The binder covers a mostly helical patch on a bacterial anti-sigma factor antagonist, where two stretches of the chain present aliphatic side chains among polar and charged ones. It is a 112-residue nanobody (VHH). All the structures and outcomes here come from a structural model, so treat them as plausible predictions that no experiment has checked.

Target: MKIKSRIDESIAILEIEGSLSSEEKLIFEKEINQYVEKKLNLVLDLSKVTFIDSTTLGSLVKYYSIYRKENKHILMASINRQIYDVFQLTGIAKQIQIFDSTQKAIDFIRGS

Starting nanobody: EVQLVESGGGLVQAGGSLRLSCVASGITVKDRLMAWYRQPPGNERDWVATIIDEYTLYADSVKGRFTVSRDNAKNTLYLQMNSLEPEDTATYYCWDLDYRIWGQGTLVTVSS

Predicted complex (target, then binder):
């Protein structure tokens, strides 16, 4: 798993590549926690994510709950068909906002 | 071999309550993403609820009436169904994301 991060006018954008599995959970959560601590809205670009397991899905739902309590956004962008099907099967797609592109997620935060 | 066995279905009057159980073998239910689905007679399976670690997600049609939980000591997933309506009549299935397996189902019939 590789993570590239940047900050665009107080929005943190994380581009994640590879598998989001239990082996990668600690690295994934460590990266997100720094932006939670900075109180920044977060966009996860999942365009290069090829696999996600139940442990890492649990982490996503955890951070969604944290961000919602703080009235901050954690948004998912560019999910491929295979990952989107998992989000639908699990009901996560009804809870977490998912955008066709990172730019649309950014626009949502800035236009809301 | 991983198996999920649902039980607790039956005939119940509208307004009544029922608790379904899903006993797992070959896996532990702790911290896994597991879900309940239902298949009304003559219809497709519909997502009902998901449990991920300590977090729970519900379909809008059951929110506030159904509660998913698990008992790690008994390796069992539960679905507590309250304020049952005739539209809740279905075969209820337990599902595990990582193994992509279903149980055999348990029939719930809600009479008016």
């Amino acid at each position: 798993m590789k993570i590239k991060s940047r900050i665009d006018e107080s929005i943190a954008i994380l581009e994640i590549e590879g598998s989001l599995s239990s082996e990668e959970k600690l690295i994934f959560e460590k990266e997100i926690n720094q932006y939670v601590e900075k109180k920044l809205n977060l966009v996860l670009d999942l365009s290069k994510v090829t696999f996600i397991d139940s442990t890492t899905l649990g982490s996503l739902v955890k951070y969604y709950s944290i961000y919602r309590k703080e009235n901050k956004h954690i948004l998912m962008a560019s999910i491929n068909r295979q990952i989107y099907d998992v989000f639908q099967l699990t009901g996560i797609a009804k809870q977490i906002q998912i955008f066709d592109s990172t730019q649309k997620a950014i626009d949502f935060i800035r236009g809301s | 071999e991983v198996q999920l066995v649902e039980s607790g279905g039956g005939l119940v009057q509208a307004g009544g309550s029922l608790r379904l159980s899903c006993v797992a073998s070959g896996i532990t239910v702790k911290d896994r993403l597991m879900a309940w689905y239902r298949q009304p007679p003559g219809n497709e399976r519909d997502w009902v609820a998901t449990i991920i670690d300590e977090y729970t997600l519900y379909a809008d049609s059951v929110k506030g009436r159904f509660t998913v939980s698990r008992d790690n000591a008994k390796n069992t997933l539960y679905l507590q169904m309250n304020s049952l309506e005739p539209e809740d009549t279905a075969t209820y299935y337990c599902w595990d994301l990582d193994y992509r397996i279903w149980g055999q189902g348990t029939l719930v019939t809600v009479s008016s």

Numbering runs sequentially along each chain, without an antibody scheme. Both chains have an I52 and an L57, so watch the labels; changes always refer to the binder. Each mutant is built on and compared with the working design, meaning the best one so far.

The first mutant, Y55F/L97F, scores above the starting nanobody. In CDR2, position 55 loses its hydroxyl and still lies against target V61, K62 and S65. In CDR3, F97 keeps the leucine's contacts with target S54, V86 and T90 and also reaches target L57. The ring may fill this largely nonpolar spot better, though the pair alone cannot assign credit. Both changes enter the working design.

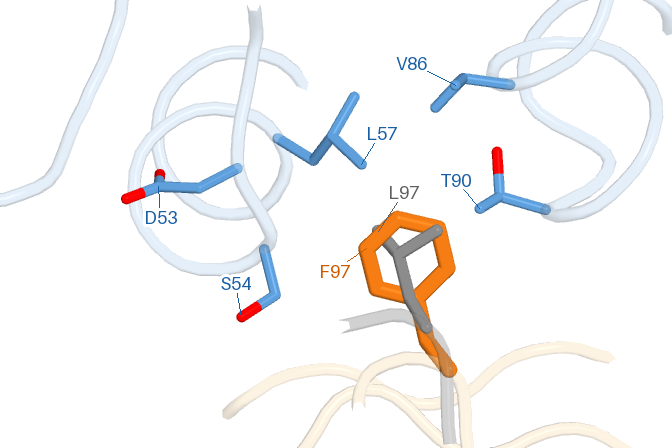
L97F, with the old side chain in gray, the new one in orange, and target D53, S54, L57, V86 and T90 in blue. The close-ups each come from a single predicted structure, whose polar contacts are dashed; the description keeps to bonds found in a majority of the models.

Y58Q scores about level with the working design and is not adopted. This CDR2 residue hydrogen bonds to target Q95 through its backbone, and glutamine does the same, which probably explains why the swap matters so little.

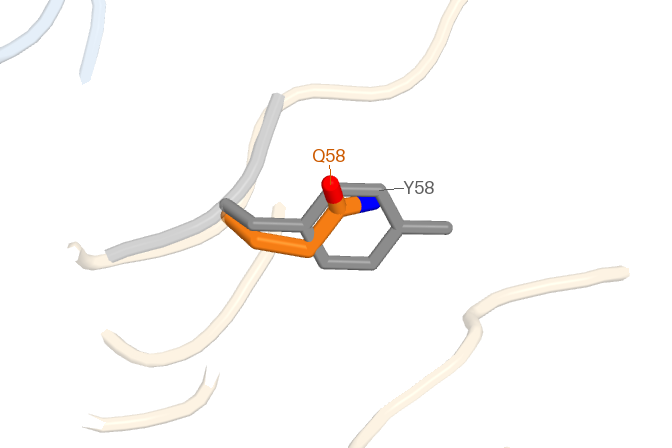
Y58Q, with no target residue near enough to be drawn.

L33M/T50V is strongly disfavored by the calculation. Binder L33, in CDR1, had rested against target S54, L57 and T90, while T50, in CDR2, hydrogen bonded to the backbone of target T90. The mutant cannot be placed reliably on the target. Valine lacks the hydroxyl for that bond, a plausible cost, but the longer methionine may also contribute.

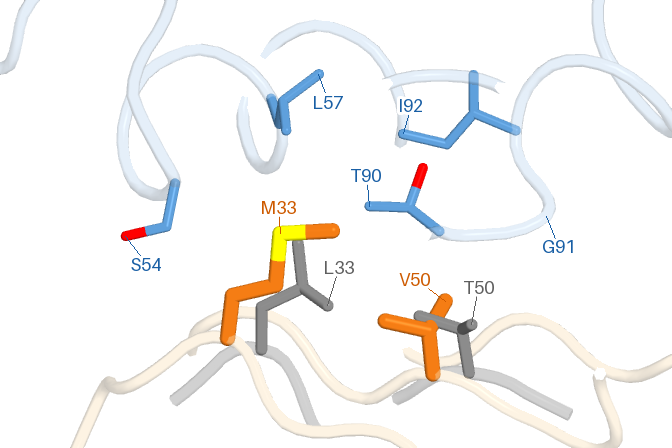
L33M/T50V beside target S54, L57, T90, G91 and I92.

With F55P, the modelled interface deteriorates. Phenylalanine spanned target V61, K62 and S65, whereas proline reaches only V61. The lost coverage is a likely cause, and proline may also restrict the shape of CDR2.

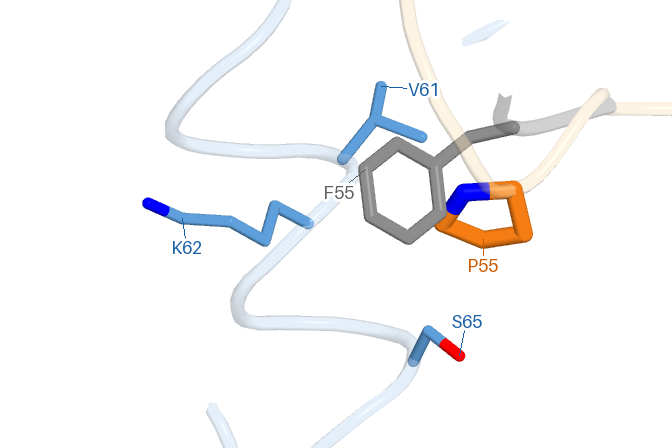
F55P with target V61, K62 and S65.

D98L leaves the calculation essentially indifferent, so the working design keeps D98. The aspartate's hydrogen bond to target S54 disappears, leucine finds no lasting partner, and binder I52 loses touch with target V61. The bond seems to be worth little, as is common when water can serve the same polar groups.

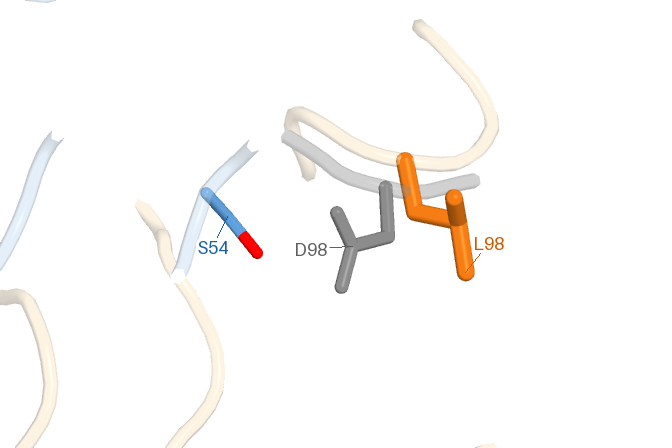
D98L next to target S54.

Y58I/F97W scores far below the working design. I58 only grazes target Q95, where tyrosine made a backbone hydrogen bond. W97 keeps target L57, V86 and T90 but trades S54 for F87, and binder W47 gains a hydrogen bond to the target T90 backbone. The indole may be too bulky, or the branched isoleucine may shift CDR2; the two effects are not separated.

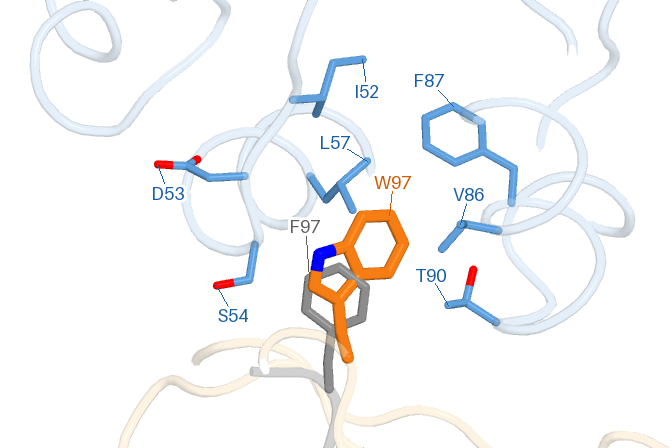
F97W among target residues including S54, L57, V86, F87 and T90.

The calculation heavily disfavors L33H/T50D. In place of the leucine's contacts with target S54, L57 and T90 and the threonine's bond to the target backbone, there is no trustworthy arrangement to inspect. Histidine brings polarity to a greasy contact, and charged aspartate cannot donate a hydrogen bond as threonine can. Either could be responsible.

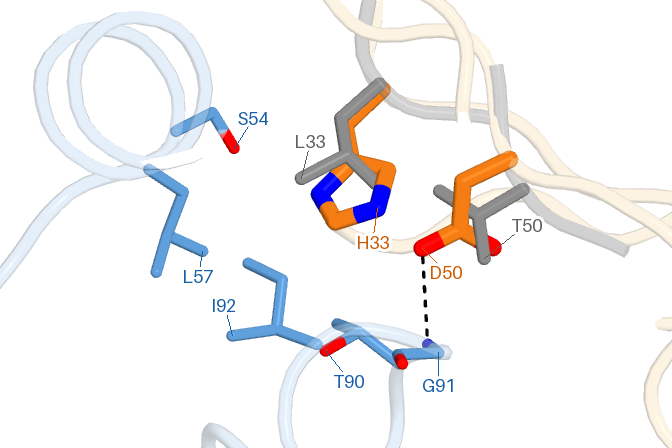
L33H/T50D with target S54, L57, T90, G91 and I92.

L33T/L57I scores below the working design. T33 hydrogen bonds to target S54 but gives up the leucine's packing, including that with target L57 and T90. In CDR2, I57 retains target I92 and Q95 while exchanging V61 for G91. Binder I52 also moves from target V61 to I92, and binder T50 settles against target T90. The new contacts apparently fail to repay the nonpolar ones lost.

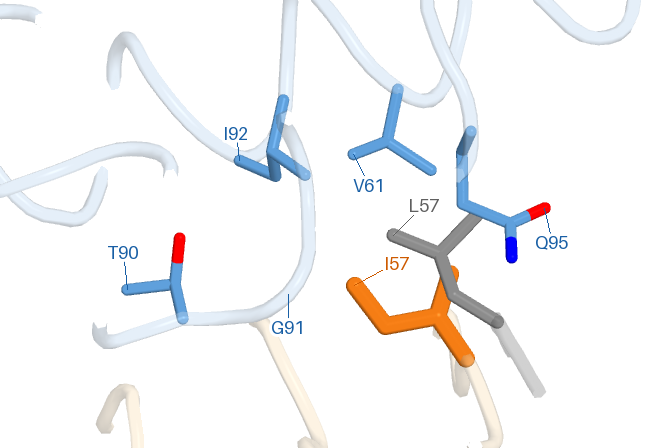
L57I near target V61, T90, G91, I92 and Q95.

F97Y is disfavored by the calculation. Tyrosine hydrogen bonds to the backbone of target I52 and touches target D53, L57 and V86, but leaves S54 and T90. Binder L33 comes off target L57 and T90, and binder W47 off target K94, though both find other partners. A single added hydroxyl seems to pull the interface into a poorer fit, despite the new bond.

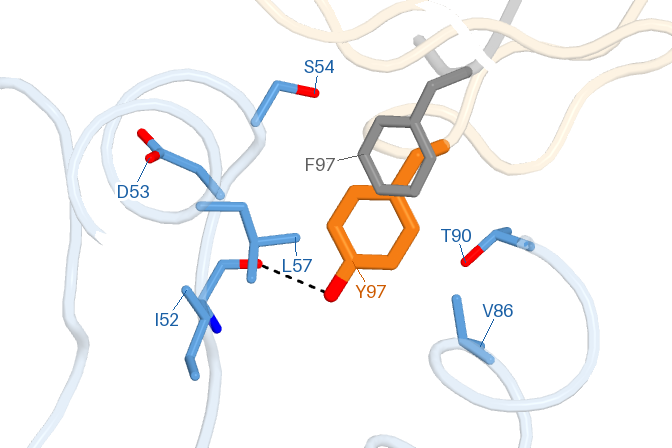
F97Y with target I52, D53, S54, L57, V86 and T90.

The modelled interface deteriorates sharply with L57M/F97G. Glycine keeps none of the ring's contacts with target S54, L57, V86 and T90, and M57 holds target I92 and Q95 but misses V61. Binder W95 picks up target T90, while binder L33 loses target L57. Removing the ring probably leaves a gap, although methionine may share the blame.

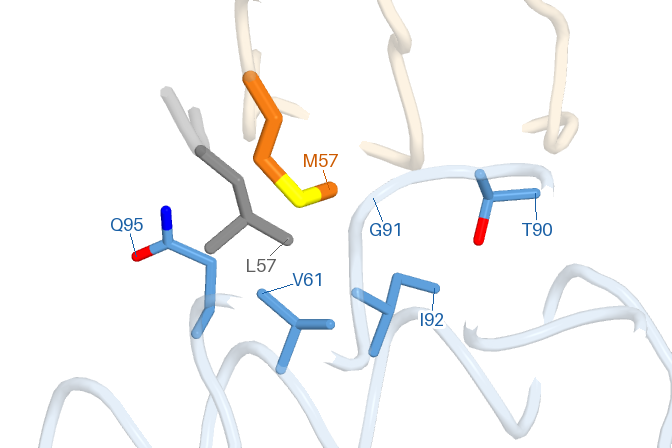
L57M beside target V61, T90, G91, I92 and Q95.

L57R, a single change, scores far below the working design. Leucine lay against target V61, I92 and Q95; arginine keeps only Q95. Contacts shift elsewhere too, with binder F97 leaving target T90 and binder W47 leaving target K94. The likely lesson is that a long, charged side chain cannot stand in for leucine between target V61 and I92.

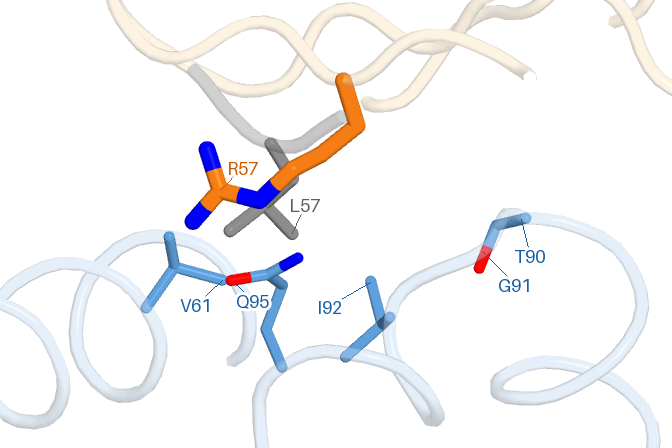
L57R and target V61, T90, G91, I92 and Q95.

T50N/L57Y is strongly disfavored. N50 preserves the hydrogen bond to the target T90 backbone, but Y57 loses target V61 and I92 and touches just Q95. Binder W47 and W95 make some new contacts, while binder L33 comes away from target L57 and T90. The resemblance to arginine suggests a poor fit for tyrosine, without clearing asparagine.

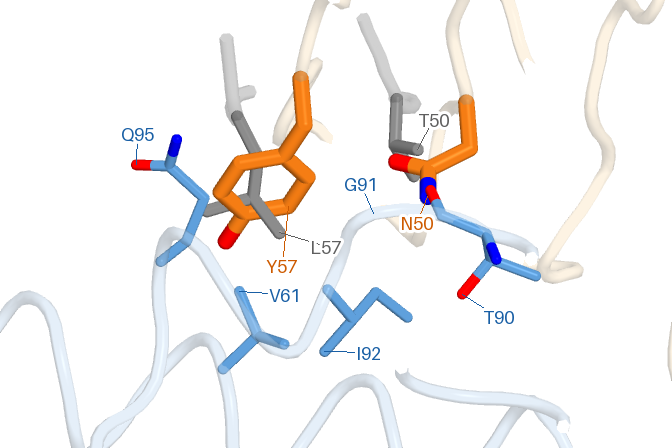
T50N/L57Y with target V61, T90, G91, I92 and Q95.

F55K/L57V scores far lower than the working design. The old side chains together covered target V61, K62, S65, I92 and Q95, and the model finds no dependable placement for the mutant. Lysine might be repelled by target K62, and valine may be too short, but there are no new contacts to check this against.

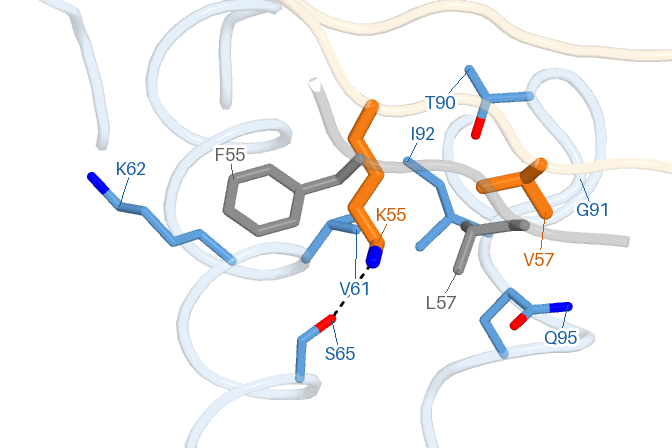
F55K/L57V amid target residues including V61, K62, S65, I92 and Q95.

With M34L/I52V, the modelled interface improves. Position 34, in CDR1, has no persistent target contact as either residue. In CDR2, V52 stays against target G58 and V61 and drops the isoleucine's contact with target L57. The contacts do not explain the gain; relief of crowding or better packing inside the nanobody is possible. Both changes are carried forward.

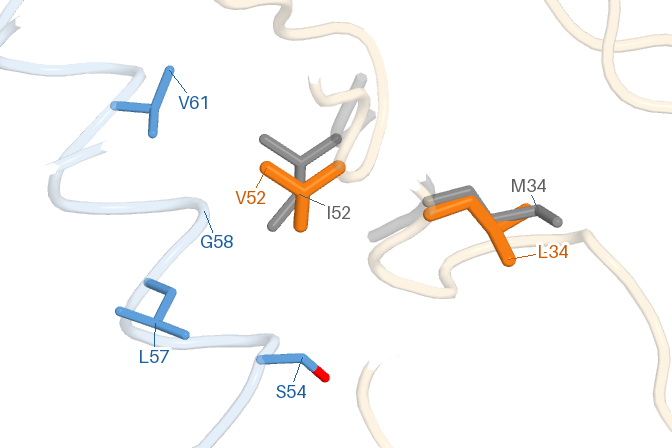
M34L/I52V with target S54, L57, G58 and V61.

F55Y is favored by the calculation and joins the working design. Both rings lie against target V61 and K62, so the contacts offer no clear reason, though a hydroxyl may suit the polar surroundings of the lysine. Since this restores the starting residue, it suggests that L97F drove the first gain, with the caveat that the background has since changed.

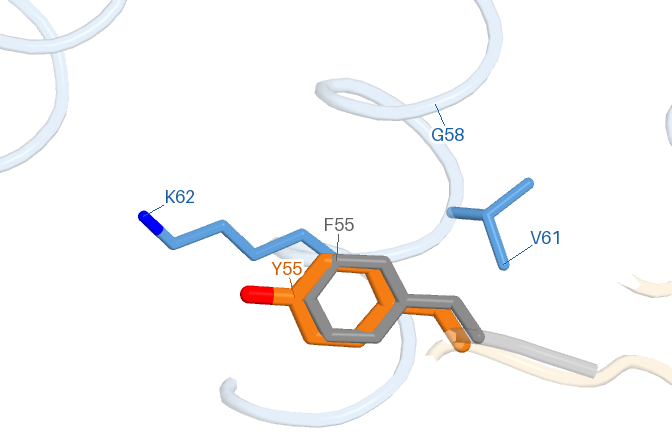
F55Y alongside target G58, V61 and K62.

V52L/T56V makes the modelled interface deteriorate badly. L52 keeps target G58 but swaps V61 for target L57, and binder L33 adds target S54. Binder T56 had only brushed target V61, and V56 makes no consistent contact. Leucine's different branching may fit poorly against the helix, or losing the threonine hydroxyl may unsettle CDR2.

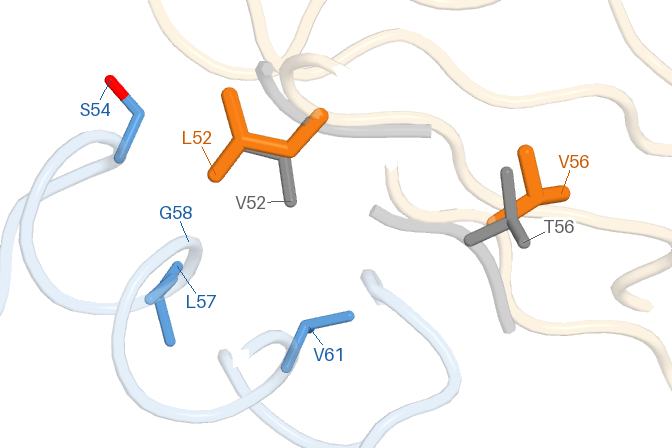
V52L/T56V near target S54, L57, G58 and V61.

L33Y/L57A is heavily disfavored by the calculation. Binder L33 had covered target L57 and T90, and binder L57 had covered target V61, Y64, I92 and Q95. No reliable complex emerges with both replaced. Tyrosine could crowd one site while alanine underfills the other.

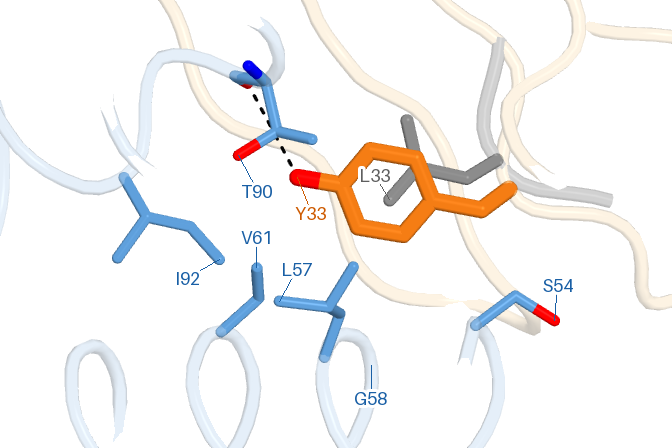
L33Y with target S54, L57, G58, V61, T90 and I92.

A59S/F97M scores below the working design. M97 retains all the ring's partners and adds target D53, and binder L33, Y55 and W95 also extend their contacts. Meanwhile, S59 loses alanine's faint touch on target Q95, and binder K63 loses its hydrogen bond to that residue. That loss, or methionine's greater flexibility, may outweigh the wider contact.

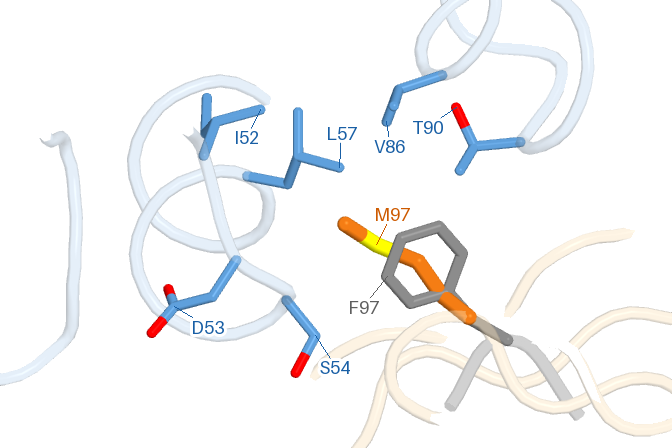
F97M among target I52, D53, S54, L57, V86 and T90.

The best design overall is the starting nanobody with M34L/I52V/L97F, position 55 having returned to tyrosine. It scores far above the start, and its interface is predicted with confidence.

Final nanobody: EVQLVESGGGLVQAGGSLRLSCVASGITVKDRLLAWYRQPPGNERDWVATIVDEYTLYADSVKGRFTVSRDNAKNTLYLQMNSLEPEDTATYYCWDFDYRIWGQGTLVTVSS

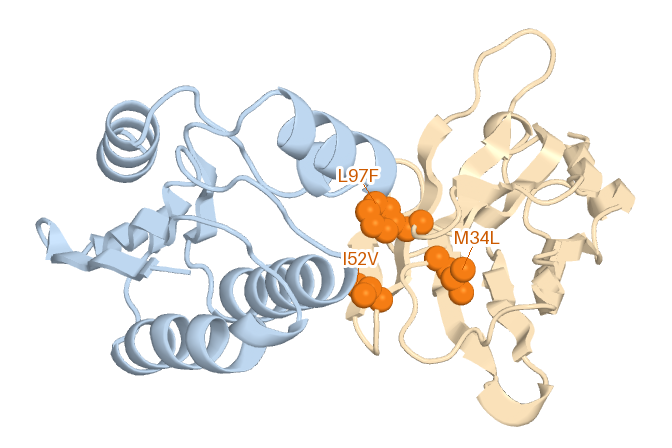
The final complex, with the target in pale blue, the binder in pale orange and side chains that differ from the start as orange spheres.

For this target, the predictions favor closely fitted nonpolar side chains over target L57, V61, V86, T90 and I92. Binder position 97 does best with phenylalanine: tyrosine is disfavored on its own, and tryptophan, methionine and glycine are disfavored in paired changes. Binder position 57 favors leucine, bridging target V61 and I92, and position 33 favors leucine against target L57 and T90, although it was never changed alone. The best design also has a compact valine at binder position 52, introduced together with L34, and an aromatic ring at 55, preferably tyrosine, over target V61 and K62.

Around this core, the favored model has binder Y37 and T50 hydrogen bonding to the backbone of target L89 and T90, respectively, with binder W47 and W95 packed along the same stretch. Target Q95 takes hydrogen bonds from the binder's Y58 backbone and from binder K63, although that lysine sits near the like charge of target R68. Y58Q and D98L are each tolerated. To preserve predicted binding, avoid arginine at binder position 57 and proline at 55, be wary of replacing L33 and T50 together, and do not give up well-fitted nonpolar contact just to add a hydrogen bond.